# Designing a minibinder for a Polaromonas acyl carrier protein

The binder covers a hydrophobic stretch of helix, its acidic borders and a neighboring loop on the meromycolate extension acyl carrier protein from Polaromonas. All structures and binding effects described here are predicted by computation; none was measured.

Target sequence: MNSDLINLFAETFDIAPDKLVPEATLESLGLDSLATIEFLFQIEDKFGIQIPDRASPPRTLGEMVALIAPLMPLVPDSDKAAAD

Starting binder: SLRAERELQREIDRIRDLLFAAGFDAERYTRLILGARAAGLRDRAIEERRLEGLREAVEELERVVGEAPPEIRDEVRRVHDFFLSALREIEANA

Modelled complex:
Amino acid sequence: MNSDLINLFAETFDIAPDKLVPEATLESLGLDSLATIEFLFQIEDKFGIQIPDRASPPRTLGEMVALIAPLMPLVPDSDKAAAD
Amino acid sequence: SLRAERELQREIDRIRDLLFAAGFDAERYTRLILGARAAGLRDRAIEERRLEGLREAVEELERVVGEAPPEIRDEVRRVHDFFLSALREIEANA
Repeated sequence: MNSDLINLFAETFDIAPDKLVPEATLESLGLDSLATIEFLFQIEDKFGIQIPDRASPPRTLGEMVALIAPLMPLVPDSDKAAAD
Repeated sequence: SLRAERELQREIDRIRDLLFAAGFDAERYTRLILGARAAGLRDRAIEERRLEGLREAVEELERVVGEAPPEIRDEVRRVHDFFLSALREIEANA
């Protein structure tokens, strides 16, 4: 699970960290469709990525992360960077 | 019954898929129009094509409102009303 995305999500919606599990529905976290759409575009802006048109709407936190994570720039593990 | 509950949930899921697709389109066109205006980069032909897209997305949202079961109708209506208001504001500031 991408912790940067989870932290941004938690800050954006002011959600207690103990509720942030992959199987949590976005509904149970208090998000409606508009809030979800707006968040996805915030991610697009922040990271300079483009979420595909016609992507299936995420219904859980895990689904949201799965939609976004493959589009993110690679973040190298700090120990493997030293092992080049 | 369990069958009736499953059928209602499938209908809700279908409506949410339509809502998401139309709302996502509406948001993209809105951002493109407003972003170009904010950057001082208005091209009237490009903007009009984007407005046409936004209008089509808002019409789709209106159709989705008409199909929505009562359980999610308020959610669907909120999205439609939000983007209809954005469209009207964009058109007024032409």

The 94-residue binder meets this surface with its first and third helices. Each design makes substitutions in the incumbent, the best binder so far, and they carry forward only if that design takes its place.

## Helix 3 at target Leu34

What do A4R/F83Y do to the starting binder? Predicted affinity is far lower. Binder Ala4 has no lasting target contact, while Phe83 rests against target Leu34. An added hydroxyl may suit that nonpolar contact poorly, but the variant cannot be placed reliably, and neither substitution is tested alone.

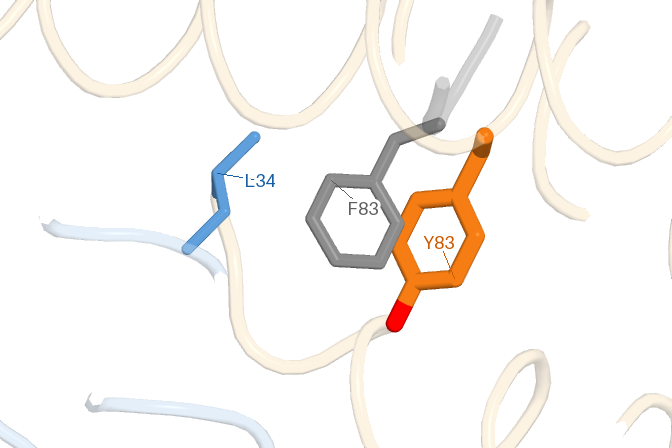
F83Y beside target Leu34, with the old side chain gray, the new one orange and the target blue. These views use one predicted model apiece and draw its polar contacts as dashes; the text goes by what most predictions agree on, which may be fewer bonds.

How does F82Q fare? The calculation strongly disfavors it. Binder Phe82 also lies against target Leu34, which a polar amide probably covers less well, though no dependable model of the complex emerges.

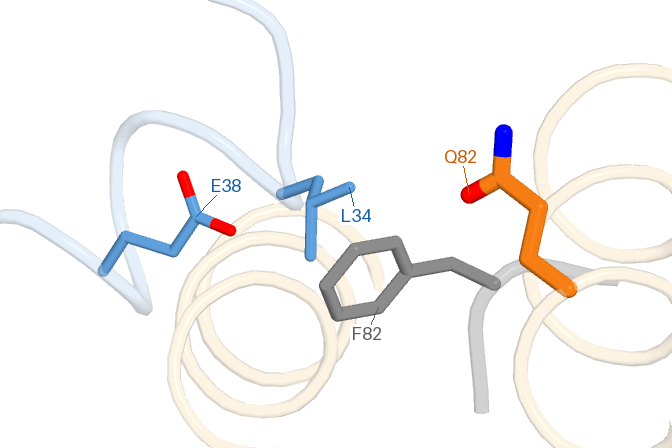
F82Q overlaid on the earlier pose, near target Leu34 and Glu38.

## Helix 1 at target Phe41

What follows from F24D? Predicted affinity is much lower. Binder Phe24 nestles against target Phe41 and Ile51. The variant's binding mode is uncertain, but burying a carboxylate between hydrophobic side chains is likely to be costly.

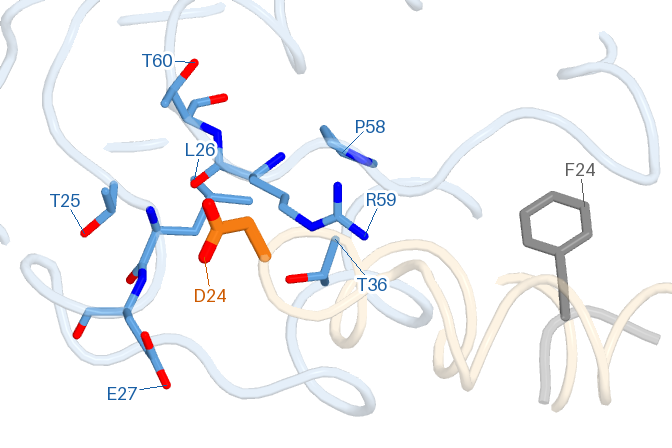
F24D overlaid on the earlier pose, with target residues including Leu26, Thr36 and Pro58.

How is E27M judged? It is favored by the calculation and becomes the incumbent. Binder Met27 touches target Ile37 and Phe41 just as glutamate does, but its flexible, uncharged side chain presumably suits them better. Elsewhere, binder Arg28 gains contact with target Gln50, and binder Arg78 loses its salt bridge to target Asp32.

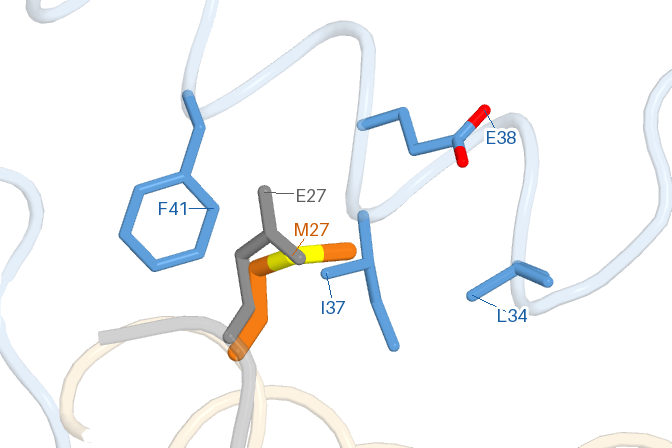
E27M among target Leu34, Ile37, Glu38 and Phe41.

## The target's Pro57 loop and neighboring helix

What is the effect of D17Y/F20L/E75H? Predicted affinity is far lower. Binder Tyr17 gives up aspartate's salt bridge to target Arg59 and only grazes Pro57. Binder Leu20 keeps target Ile37 and Pro57 but loses Leu40 and Pro58. Binder His75 retains a hydrogen bond to target Ser33, though not to its backbone. Any of these losses could contribute.

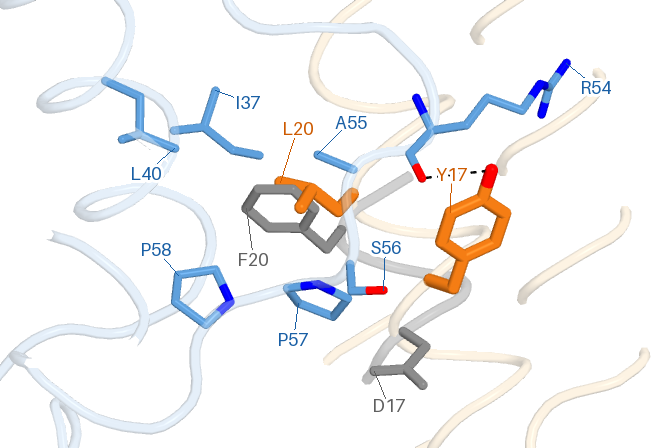
F20L and D17Y with target Ile37, Leu40 and the loop from Arg54 to Pro58.

Where does F20W/E75N/F82W stand? It is strongly disfavored by the calculation. Binder Trp20 adds contact with target Thr36 and a hydrogen bond to the Ala55 backbone, binder Trp82 stays on target Leu34, and binder Asn75 loses the hydrogen bonds to target Ser33. The larger rings may fit awkwardly, but the contacts identify no clear cause.

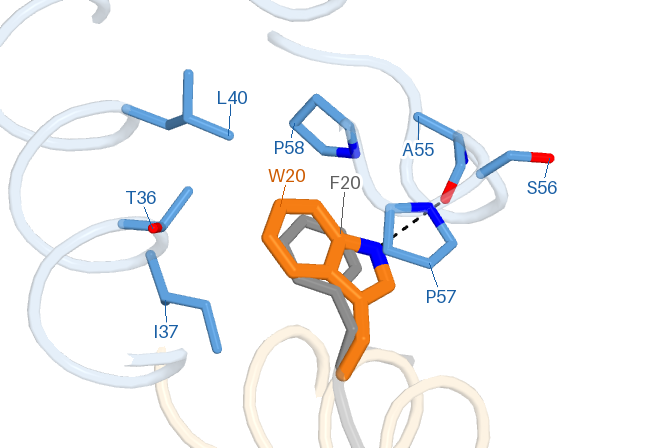
F20W with target Thr36, Ile37, Leu40, Ala55 and Pro57.

What about F24I/R28F/R31K? Predicted affinity is much lower. Binder Ile24 reaches target Ile37 and Phe41, losing phenylalanine's contacts with Leu40, Ile51 and Asp53. Binder Phe28 keeps target Phe41 but forfeits arginine's Glu44 salt bridge and Ile51 backbone hydrogen bond. Binder Lys31 preserves the old contacts, so suspicion falls on the other two substitutions.

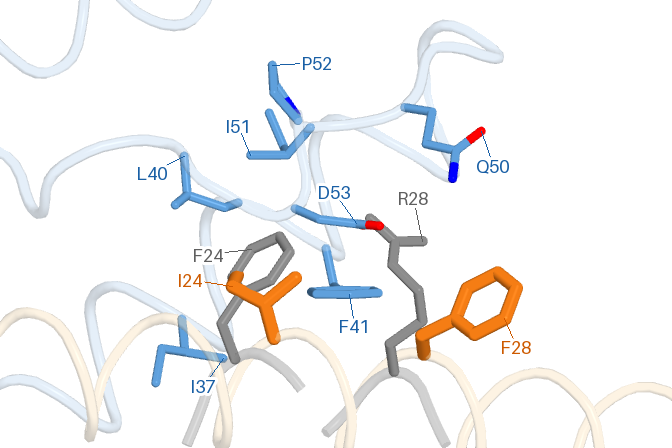
F24I and R28F with target Ile37, Leu40, Phe41, Ile51 and Asp53.

## The polar borders and central patch

How does E75R compare with the incumbent? The calculation strongly disfavors it. The binder exchanges its hydrogen bonds to target Ser33 for a salt bridge to target Glu27. A long, positive side chain may be ill suited here, at the start of a target helix, where backbone NH groups offer hydrogen bonds to acceptors.

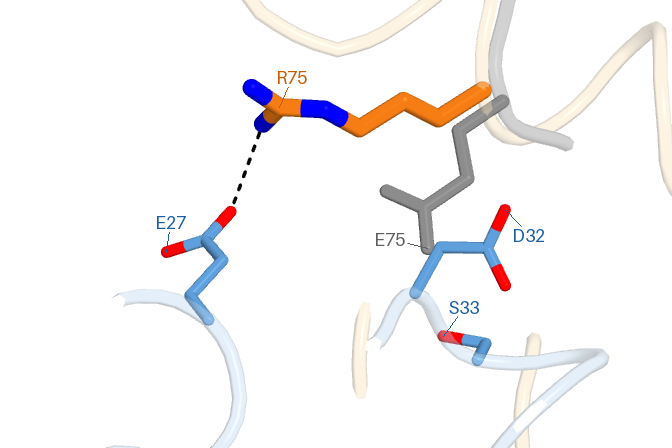
E75R with target Glu27, Asp32 and Ser33.

What happens with R31V? Predicted affinity is far lower. Binder Arg31 lies along target Phe41 and pairs with Asp45. Valine is uncharged and probably too short to replace it, although the variant has no trustworthy placement.

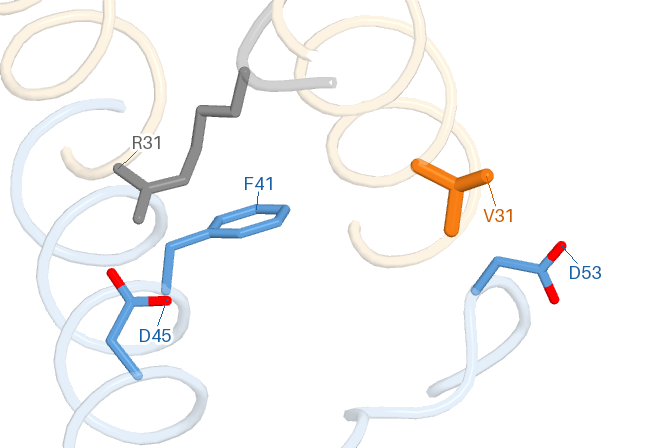
R31V overlaid on the earlier pose, with target Phe41, Asp45 and Asp53.

How does R16I/M27V turn out? It is heavily disfavored by the calculation. In the incumbent, binder Arg16 only brushes the target, whereas Met27 covers target Ile37 and Phe41. Valine may lack the reach, but an uncertain complex and paired substitutions leave the cause open.

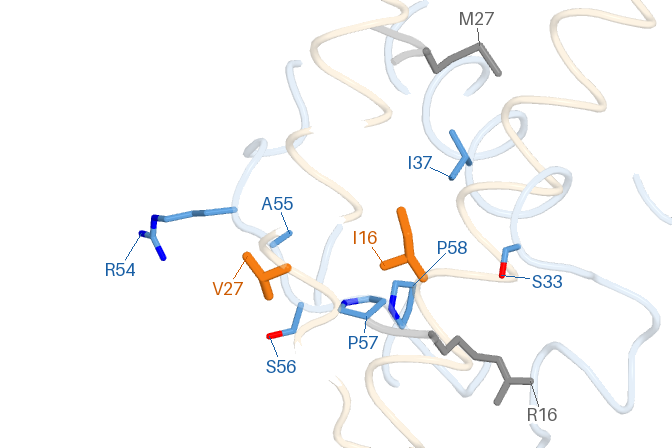
M27V and R16I overlaid on the earlier pose, with target Ser33, Ile37 and Pro57.

What does R28W do? Predicted affinity is much lower. Tryptophan keeps target Phe41 but loses the Gln50 contact, the Glu44 salt bridge and the Ile51 backbone hydrogen bond. Binder Asp17 also parts from target Arg59. Nonpolar contact apparently cannot replace arginine's polar bonds.

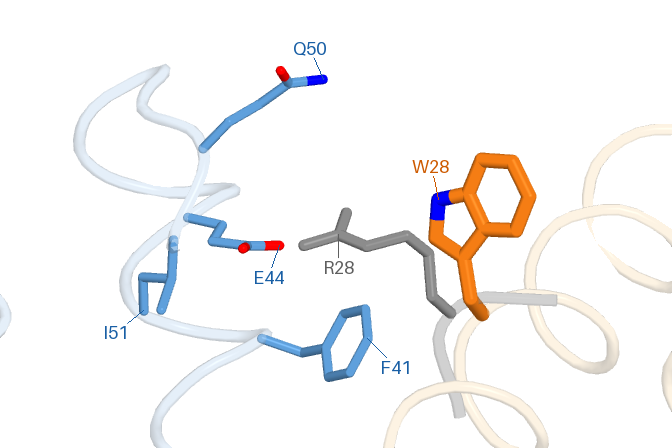
R28W with target Phe41, Glu44, Gln50 and Ile51.

And F20Y? The calculation disfavors it by a wide margin. The binder's ring keeps target Ile37 and Pro57 but trades Leu40 and Pro58 for Ser33 and Thr36. The hydroxyl seems to draw it out of its hydrophobic seat toward polar neighbors.

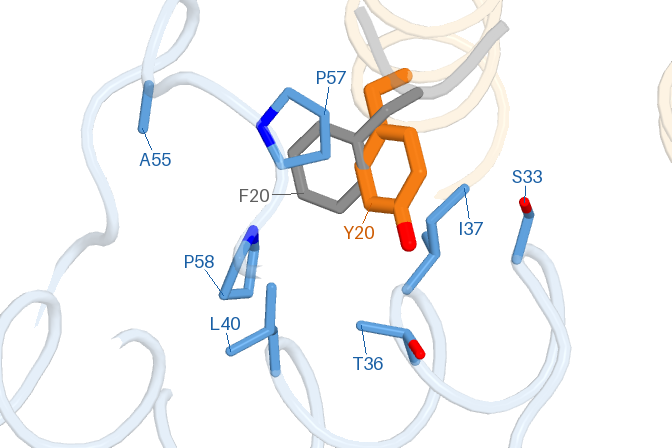
F20Y with target Ser33, Thr36, Ile37, Leu40, Pro57 and Pro58.

What comes of E75S? Predicted affinity is about the same, and the incumbent stays. Serine makes no persistent contact, so glutamate's hydrogen bonds to target Ser33 appear to offer little net benefit. Their loss alone is therefore unlikely to explain E75R.

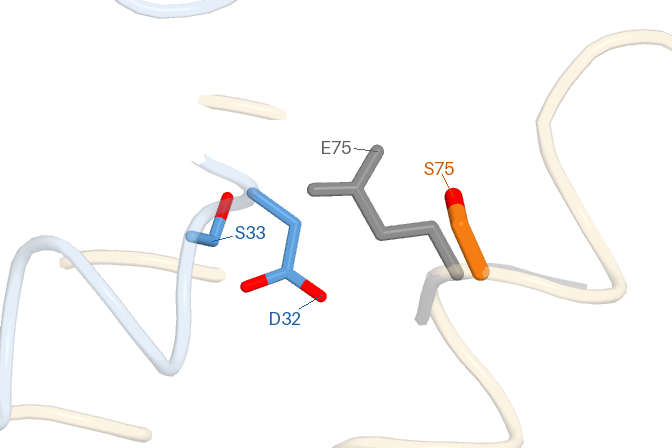
E75S with target Asp32 and Ser33.

How does G23Q/R31Y fare? Predicted affinity is far lower. Binder Gly23 sits just within reach of target Ile37, where glutamine might crowd, and tyrosine cannot reproduce binder Arg31's salt bridge to target Asp45. Without a reliable complex, both explanations are tentative.

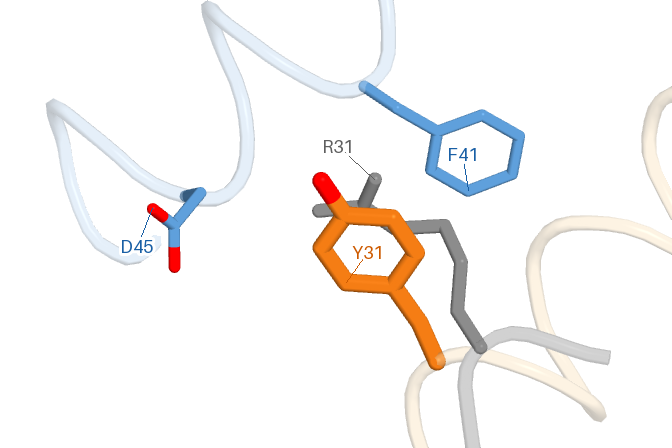
R31Y with target Phe41 and Asp45.

## Around target Asp32, Glu38 and Asp45

What is the result of R3L/G35R/F82K? Predicted affinity is higher, and this design becomes the incumbent. Binder position 3 stays clear of the target, while Arg35 reaches target Asp45 with a new salt bridge. Binder Lys82 keeps the contact with target Leu34 and pairs with Glu38. Elsewhere, binder Arg78 regains target Asp32, and binder Phe83 leaves target Leu34. Lysine's hydrocarbon stem and charged tip may supply what glutamine lacks, but no single substitution can be credited.

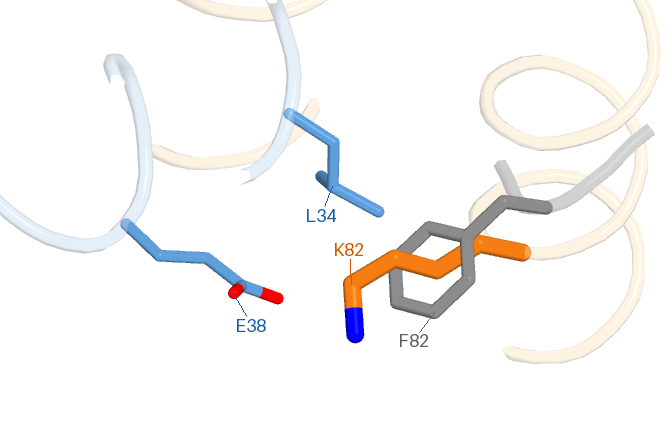
F82K with target Leu34 and Glu38.

How is D17F/R78H judged? It is disfavored by the calculation. Binder Phe17 still touches target Pro57 but cannot pair with Arg59. Binder His78 loses the salt bridge to target Asp32 and merely skims Leu34. Either missing charge pair could be responsible.

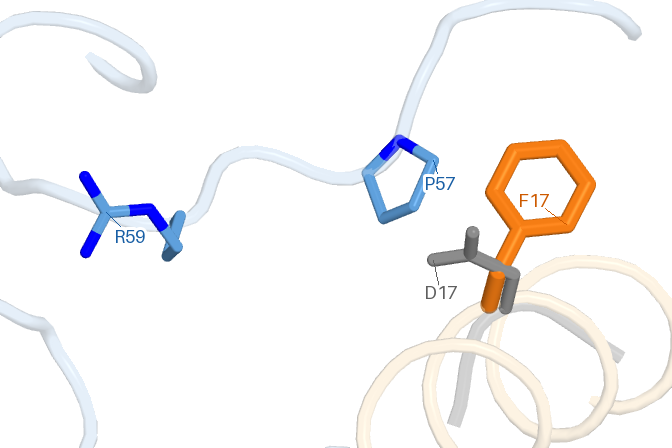
D17F with target Pro57 and Arg59.

What do D25K/E75D bring? The calculation favors them, and both join the incumbent. Binder position 25 hardly contacts target Asp53 before or after, though lysine may relieve repulsion. Binder Asp75 keeps the hydrogen bonds to target Ser33 and settles against it, despite approaching the like-charged Asp32. Binder Phe20 trades target Pro58 for Arg54 and Ser56, and binder Arg28 loses a salt bridge to target Asp53. These mixed changes do not clearly explain the gain.

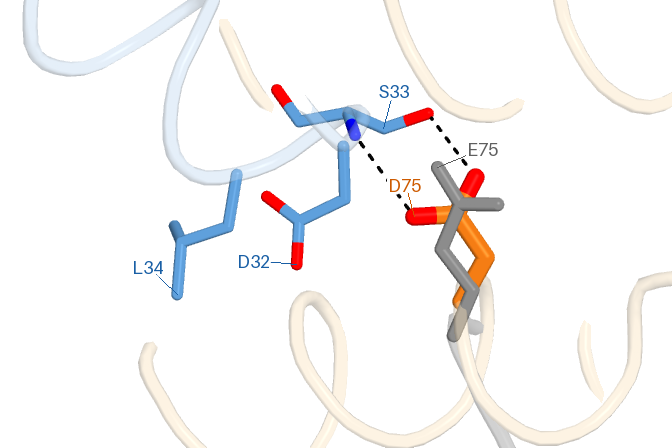
E75D with target Asp32, Ser33 and Leu34.

## Along helix 1

What does F24V change? Predicted affinity is lower. Binder Phe24 spans target Leu40, Phe41, Ile51 and Asp53, while valine reaches only Phe41. Consistent with the isoleucine design, this suggests that size matters here as well as hydrophobicity.

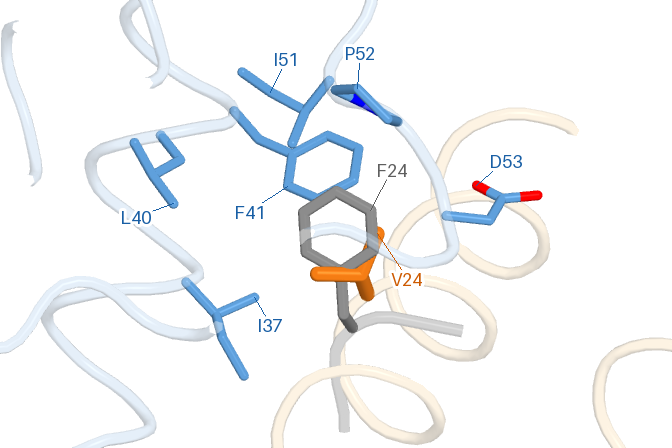
F24V with target Leu40, Phe41, Ile51 and Asp53.

Where does L19A/R31E stand? It is strongly disfavored by the calculation. Binder Ala19 loses leucine's contact with target Ser33. Binder Glu31 still lies on target Phe41 but faces Asp45 with a like charge. Repulsion is a plausible cause, though it cannot be separated from the loss of leucine.

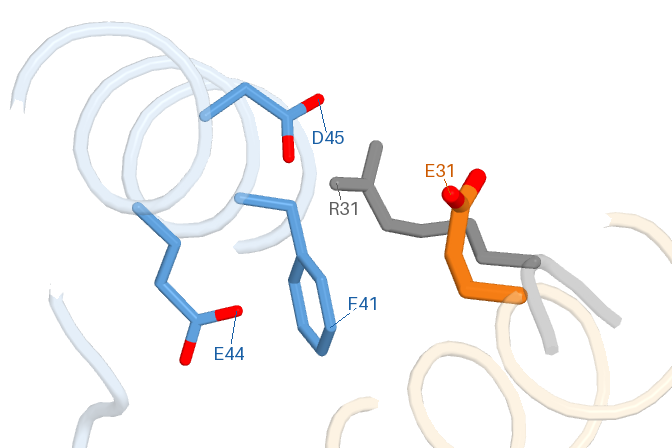
R31E with target Phe41, Glu44 and Asp45.

## The whole interface

The best design carries R3L/D25K/E27M/G35R/E75D/F82K. Its interface is modelled with confidence, and its predicted affinity is far higher than the starting binder's.

Final sequence: SLLAERELQREIDRIRDLLFAAGFKAMRYTRLILRARAAGLRDRAIEERRLEGLREAVEELERVVGEAPPEIRDDVRRVHDKFLSALREIEANA

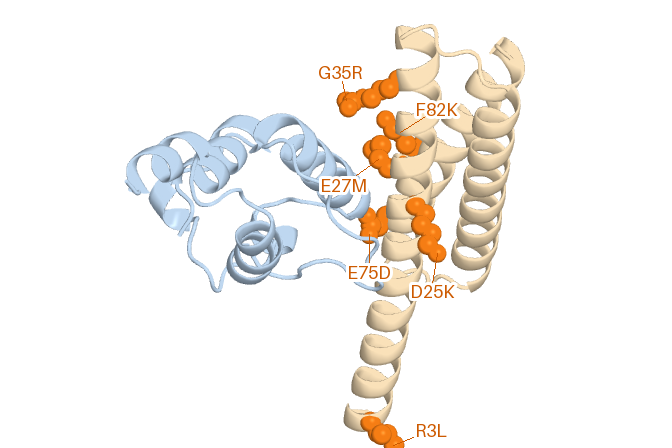
The final complex, with the target pale blue, the binder pale orange and substituted side chains as orange spheres.

The predictions favor a hydrophobic center of binder Phe20, Phe24 and Met27, covering target Ile37, Leu40, Phe41 and the adjoining loop. Around it they favor long, positive side chains: binder Arg28 and Arg31 lie on target Phe41 while pairing with Glu44 and Asp45. Binder Arg35, Arg78 and Lys82 extend this pattern to target Asp45, Asp32 and Glu38, although their support comes from combined substitutions. At binder position 75, facing target Ser33, an acidic residue or serine is accepted.

The calculation disfavors smaller or charged residues at binder position 24, tyrosine at 20, aromatic replacements at 28, loss of the positive charge at 31, arginine at 75 and glutamine at 82.